Q: What is the target, and where does the binder sit?

A: It is the protein component of ribonuclease P from Chloroflexota, possibly just one domain. The binder, a nanobody, sits across several strands and the helices and loops beside them. All structures and binding effects here are model predictions, not experimental findings.

Q: Take this target sequence: MSPIRIKKENRLRKTKEFSLVYSKGDSWVNELLVLKAMPNGIQGVTRFGFSVGKRAGNAVVRNTIKRRTREAVRHIPIVDGWDLVFIAKSRANKAKYNQLLSSVHNLLEKASLLNTGTTSQE

And this starting nanobody: QVQLVESGGGLVQAGGSLRLSCAASGFAVSKKRMAWYRQAPGKEREWVAAIYRAGNVTRYADSVKGRFTISRDNAKNTVYLQMNSLKPEDTAVYYCNVEDNRYPFDDTDYWGQGTQVTVSA

The predicted pose of the binder on its target:
Amino acid sequence: MSPIRIKKENRLRKTKEFSLVYSKGDSWVNELLVLKAMPNGIQGVTRFGFSVGKRAGNAVVRNTIKRRTREAVRHIPIVDGWDLVFIAKSRANKAKYNQLLSSVHNLLEKASLLNTGTTSQE
Amino acid sequence: QVQLVESGGGLVQAGGSLRLSCAASGFAVSKKRMAWYRQAPGKEREWVAAIYRAGNVTRYADSVKGRFTISRDNAKNTVYLQMNSLKPEDTAVYYCNVEDNRYPFDDTDYWGQGTQVTVSA
């Protein structure tokens, strides 16, 4: 699968958009990340938000984790029509990229949000 | 304390219908994402359908879209899978699933014992 480009329309930007996902969405957790997700009612568009827990490090460390998590998401096929927030836990600051990629994939598989048409075995 | 008990399976001819039930205890089905999976002999378990907390949105595997419907009855704390236009390929043990997603120790799946569905040609 080719990585998707995360364009402006594919980003959650406003505080109220994040808050809605936090309050109304379903939640999944593993060692590195939390995923919160809800349907968005926007035809053909999935939007992504990225957040990092305060204990993950200083601003430079947290921004690096966000960028790497966003890059991992680009490589995974995800269903259309959802708002997703990935929240990095403090342990993510020491994760290698392949661990982040596996963590993102695992959460999307748990959520049944992979765009494969069937349950992933990975 | 979480328990899931599936029922409603059986033998049915191709083209027929069955309704599976998943009775839940230890949590409210209205507050969790609920799913059905199935496993045919010699194959990996595969996802079939999900119903999400947000908006009662449903999703289905491509192989069952248009034929299967997931729903829930909050008063009975039960999730259903209505299976129509059944095919021999639908023969499998069907499992109900909920994931314990309580942060930060949210890494436990709960599964029922399963109910057998056999679809004869």

How are the steps compared?

A: Each is made on the baseline, the best design so far, and judged against it. Numbering is sequential along each chain, with no antibody scheme.

Q: Assess whether R59I damages binding.

A: It does; predicted binding suffers badly. The binder's Arg59, in CDR2, hydrogen-bonds to the backbone of target Ser112. Isoleucine's side chain cannot, which may be why the variant has no reliable pose.

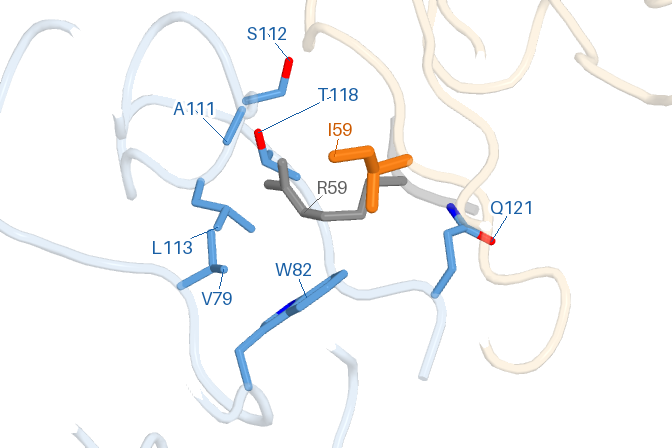
R59I near target Val79, Trp82 and Ser112, with the old side chain gray, the new one orange and target residues blue. In every panel, a dashed line is a polar contact in that particular model; only those that persist from model to model count as bonds in the text.

Q: Say we engineer V57L+R59K into the binder. Gain, loss or no real change?

A: A large predicted loss, with no dependable placement. In CDR2, Val57 rests against target Pro39. Leucine may crowd it, or lysine may fail to reproduce arginine's bond to target Ser112.

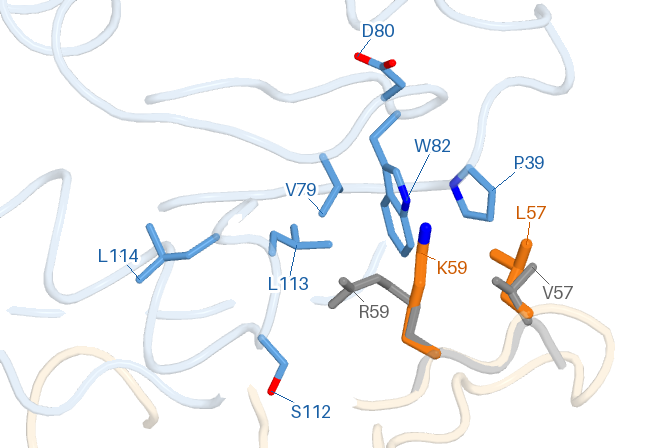
V57L+R59K laid onto the baseline pose, near target Pro39, Trp82 and Ser112.

Q: Is the Y52R+Y103R variant a weaker or stronger partner?

A: Much weaker, the predictions suggest, and its pose is uncertain. CDR2's Tyr52 lies against target Trp28 and Trp82 and hydrogen-bonds to the backbone of Ala111 and Ser112. CDR3's Tyr103 touches target Val34 and Lys89. Flexible, charged arginines probably replace these rings poorly, though either edit could be responsible.

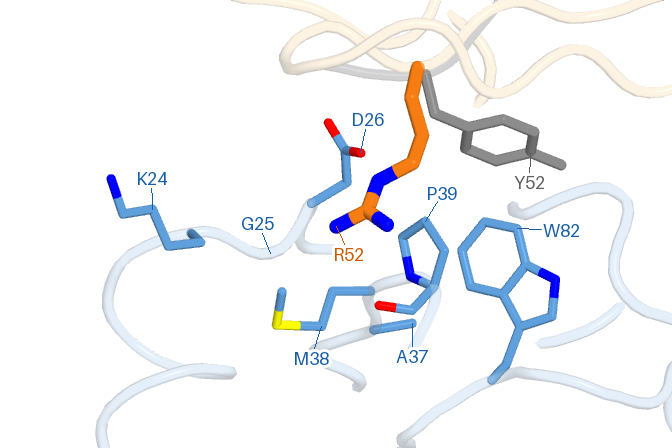
Y52R laid onto the baseline pose, near target Asp26, Pro39 and Trp82.

Q: Is E99D+D107F worse at binding than the baseline?

A: No, it is predicted to be better and becomes the baseline. Both edits are in CDR3. Glu99 forms a salt bridge with target Lys110; the shorter Asp99 instead touches and hydrogen-bonds to target Trp28, while the binder's Asp109 takes over the bridge. Asp107 only grazes that lysine, and Phe107 finds no consistent partner. The rearrangement may explain the gain, but neither edit is isolated.

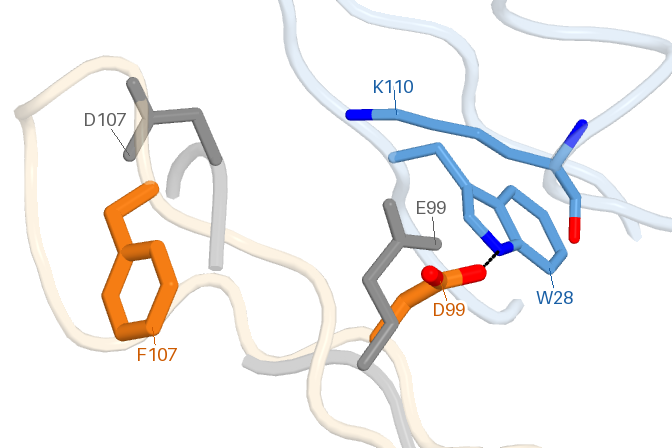
E99D+D107F with target Trp28 and Lys110.

Q: True or false: P104L would boost affinity.

A: False; predicted affinity stays about level, so the baseline stands. CDR3's Pro104 has no lasting target contact, and leucine just brushes target Val29. The binder's Asp109 loses its bridge to target Lys110, with little net effect.

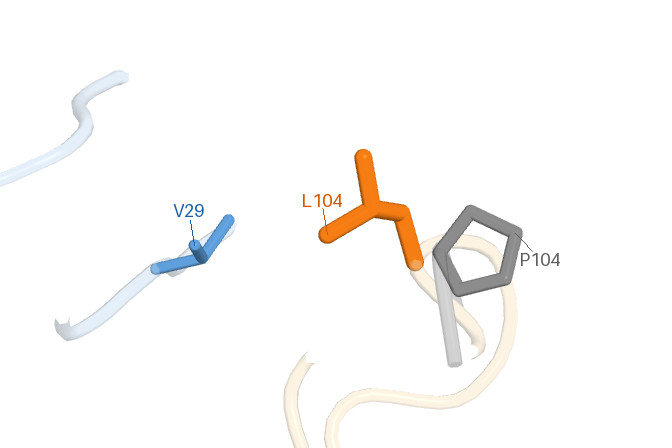
P104L beside target Val29.

Q: Assess whether D99E+N101D damages binding.

A: It does, severely, in the prediction, leaving no trustworthy pose. In the baseline, Asp99 engages target Trp28, and CDR3's Asn101 touches target Ser27 and hydrogen-bonds to its backbone. The starting design accommodates Glu99, so the added charge at 101 is a suspect, though it is not tested alone.

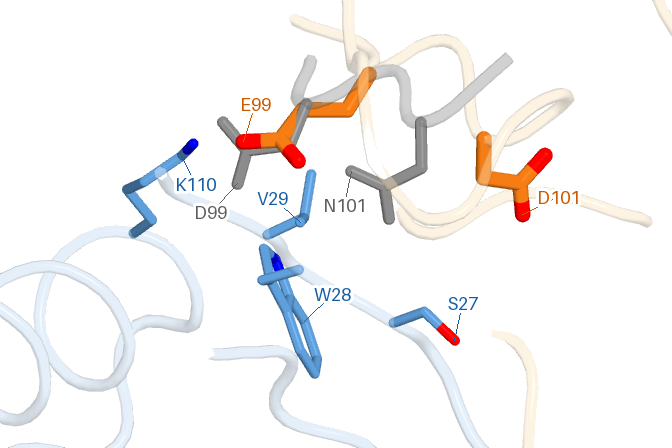
D99E+N101D near target Ser27, Trp28 and Lys110.

Q: Say we introduce A54G+D109Y. Gain, loss or no real change?

A: A heavy computed loss, with the placement unresolved. Glycine removes the methyl group that CDR2's Ala54 sets against target Pro39 and may loosen the loop. Tyrosine cannot keep the salt bridge to target Lys110. Since P104L loses that bridge at little cost, its absence alone seems insufficient explanation.

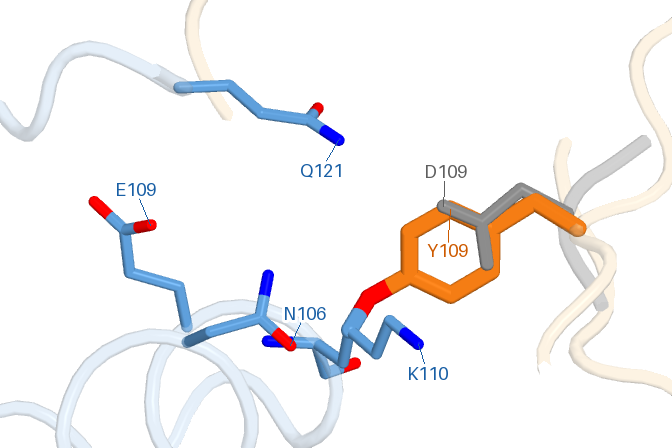
D109Y near target Asn106, Glu109 and Lys110.

Q: Is A50M+R53Y a weaker or stronger partner?

A: Far weaker, as modelled, with no settled pose. In CDR2, Ala50 lightly touches target Ser112, where methionine may not fit. Arg53 lies along target Lys24, hydrogen-bonds to the backbone of Ser23 and Gly25, and bonds through its own backbone to Asp26. Tyrosine is unlikely to reproduce arginine's spread of hydrogen-bond donors.

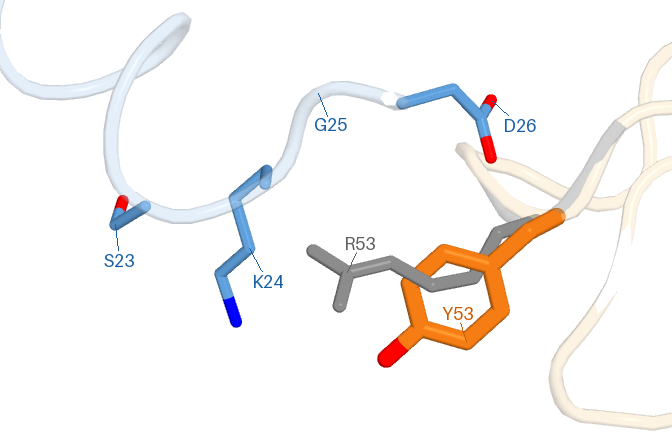
R53Y beside target Ser23, Lys24, Gly25 and Asp26.

Q: Is R33H worse at binding than the baseline?

A: Yes, predicted to be far worse, and it cannot be placed reliably. CDR1's Arg33 stretches past target Asp26, Trp28 and Ala111 and hydrogen-bonds to the backbone of Lys110. Histidine, shorter and mostly neutral, probably cannot span that patch.

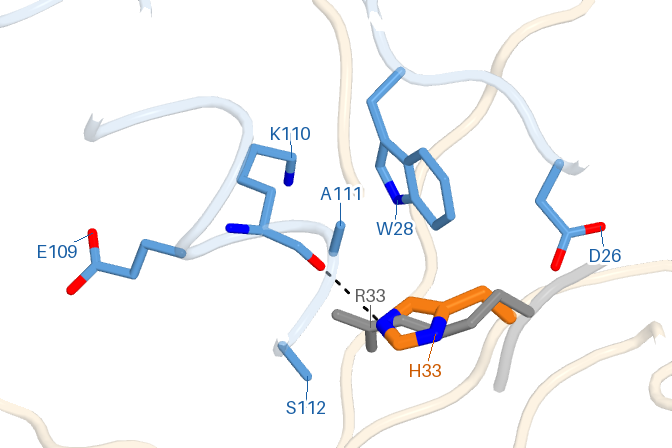
R33H among target Asp26, Trp28, Lys110 and Ala111.

Q: True or false: R53Y+D99L would boost affinity.

A: False; predicted affinity falls sharply and the pose becomes uncertain. Tyrosine again displaces the arginine that bonds to target Ser23 and Gly25, while leucine cannot make Asp99's hydrogen bond to target Trp28. Both variants with Tyr53 fare poorly, which casts suspicion on it without isolating it.

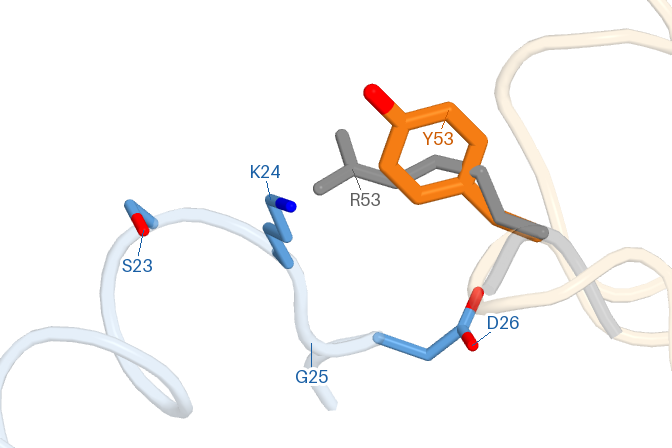
R53Y near target Ser23 through Asp26.

Q: Assess whether Y52N damages binding.

A: It does; modelled binding suffers greatly, with no convincing pose. Asparagine can hydrogen-bond, but lacks tyrosine's ring for target Trp28 and Trp82 and its reach toward Ala111 and Ser112. This single edit suggests that polarity alone is not enough.

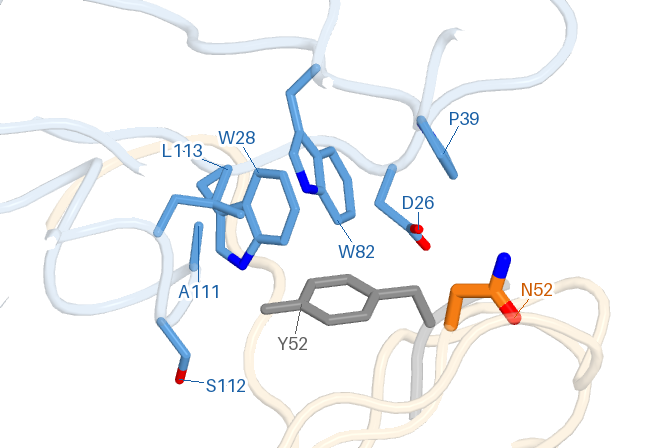
Y52N laid onto the baseline pose, near target Trp28, Trp82, Ala111 and Ser112.

Q: Say we make D99N. Gain, loss or no real change?

A: A large predicted gain, giving a new baseline. Asn99 stays against target Trp28, though Asp99's hydrogen bond is not seen here, and the binder's Ala54 now also touches target Met38. These contacts hardly explain so large a change. Plausibly, a neutral amide is cheaper to bury beside tryptophan than a charged carboxylate.

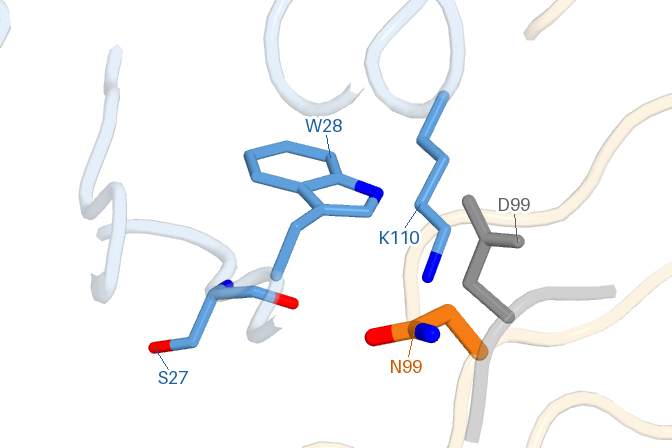
D99N with target Ser27, Trp28 and Lys110.

Q: Is R53K+V57D a weaker or stronger partner?

A: Much weaker, by prediction, with no clear placement. Lysine keeps Arg53's charge but lacks the forked tip suited to bonding the backbone of target Ser23 and Gly25. Aspartate puts a charge where valine meets the nonpolar target Pro39. Either could be costly.

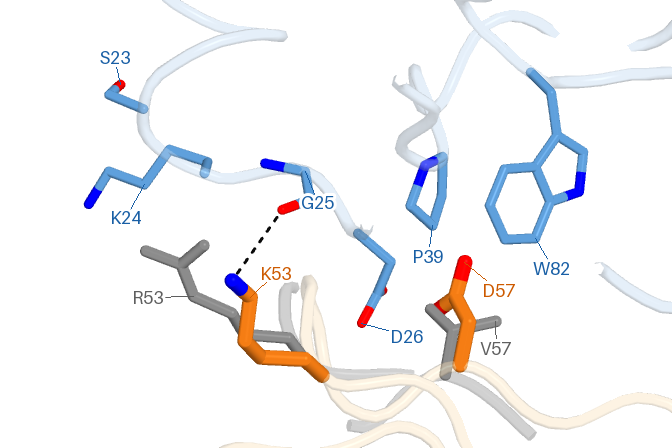
R53K+V57D near target Ser23, Gly25 and Pro39.

Q: Is A54V+V57T worse at binding than the baseline?

A: No, they are predicted to be comparable, and the baseline stays. Val54 keeps alanine's contacts with target Met38 and Pro39 and adds Lys24, whose backbone gains a hydrogen bond from the binder's Arg53. Threonine, shaped much like valine, still rests on target Pro39.

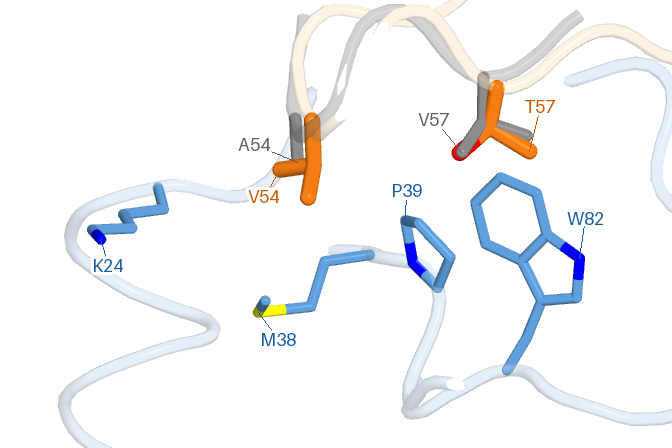
A54V+V57T with target Lys24, Met38 and Pro39.

Q: True or false: N101P+F107Y would boost affinity.

A: True, predicted affinity rises, and both edits carry forward. Pro101 gives up asparagine's contact and hydrogen bond with target Ser27, so these appear dispensable. Phe107 by now leans on target Val29, as does Tyr107, and the binder's Tyr52 gains contact with target Leu113. Proline may stiffen CDR3 helpfully, but the credit cannot be divided.

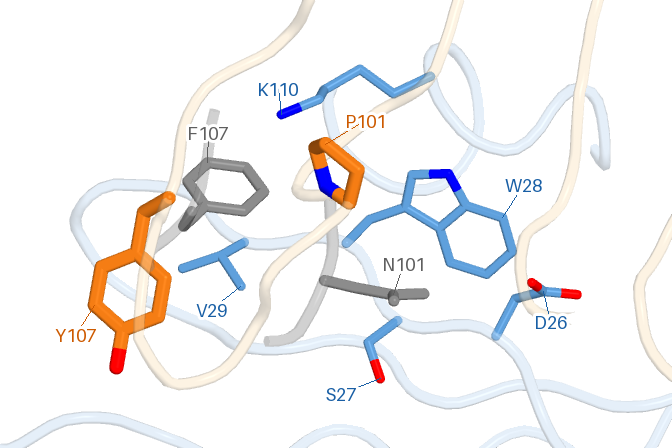
N101P+F107Y near target Ser27, Trp28 and Val29.

Q: Assess whether Y52Q+R53K damages binding.

A: It does; computed binding drops steeply, and no pose is credible. Glutamine removes the ring lying against target Trp28, Trp82 and Leu113, while lysine may weaken the bonds to target Ser23 and Gly25. Their separate costs are unknown.

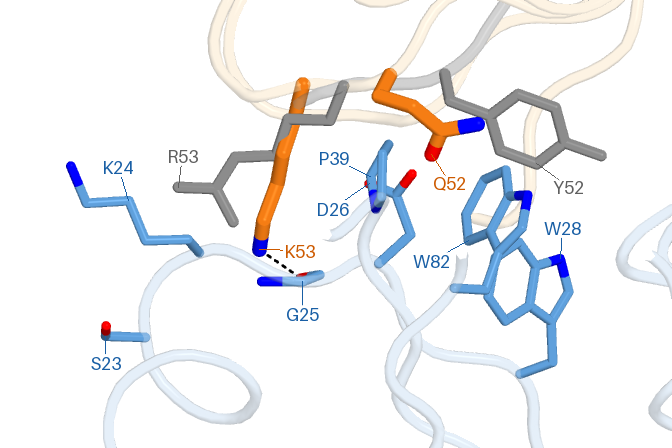
Y52Q+R53K near target Ser23, Gly25, Trp28 and Trp82.

Q: Say we make A54V alone. Gain, loss or no real change?

A: No real predicted change, so Ala54 stays. Valine again adds target Lys24 to the contacts with Met38 and Pro39, suggesting spare room but little reward for filling it.

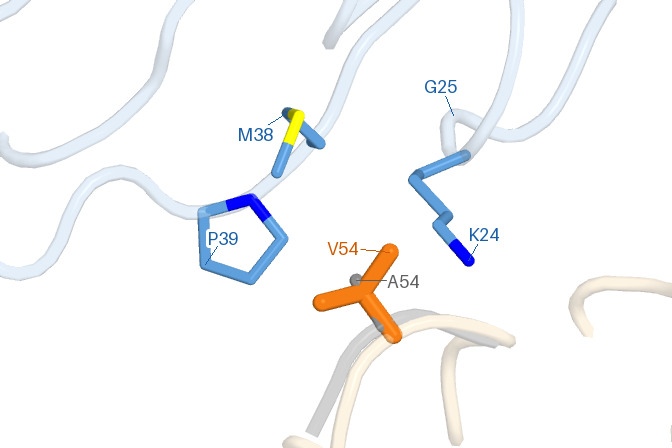
A54V with target Lys24, Met38 and Pro39.

Q: Which design is best overall?

A: The one carrying E99N+N101P+D107Y relative to the start. It is predicted to bind far better, with a confidently modelled interface.

Its sequence is: QVQLVESGGGLVQAGGSLRLSCAASGFAVSKKRMAWYRQAPGKEREWVAAIYRAGNVTRYADSVKGRFTISRDNAKNTVYLQMNSLKPEDTAVYYCNVNDPRYPFDYTDYWGQGTQVTVSA

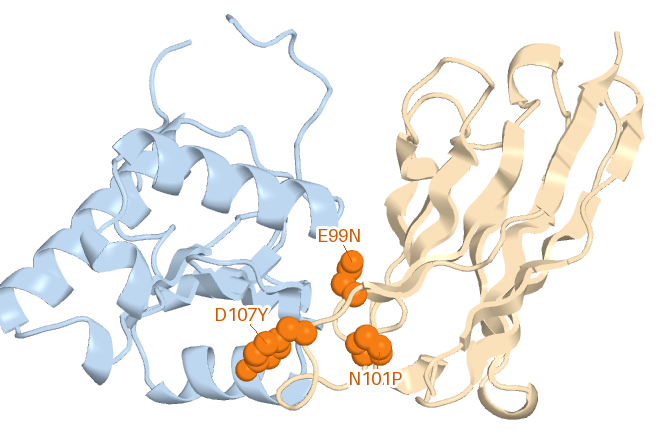
The final complex, with the target pale blue, the binder pale orange and side chains that differ from the start as orange spheres.

Q: What does this target want from a binder?

A: The predictions favor keeping the binder's Arg33, Arg53 and Arg59, long hydrogen-bond donors that reach exposed target backbone at Lys110, at Ser23 and Gly25, and at Ser112, respectively. They favor Tyr52, with its ring against target Trp28 and Trp82 and its hydroxyl available for backbone bonds. Substitutions at 33, 52 and 59 are each costly alone; the evidence for 53 comes from paired edits.

In CDR3, the clearest preference is neutral Asn99 beside target Trp28, where the final model also shows a hydrogen bond. Pro101 and Tyr107 are favored together, with Tyr103 and Tyr107 covering target Val29 and the binder's Asp109 pairing with target Lys110. Near target Pro39, compact, uncharged residues suit the models: alanine or valine at 54, valine or threonine at 57.

The predictions argue against shortening the arginines, replacing Tyr52 with a nonaromatic residue or returning negative charge to 99, and they give no reason to add bulk merely for another contact.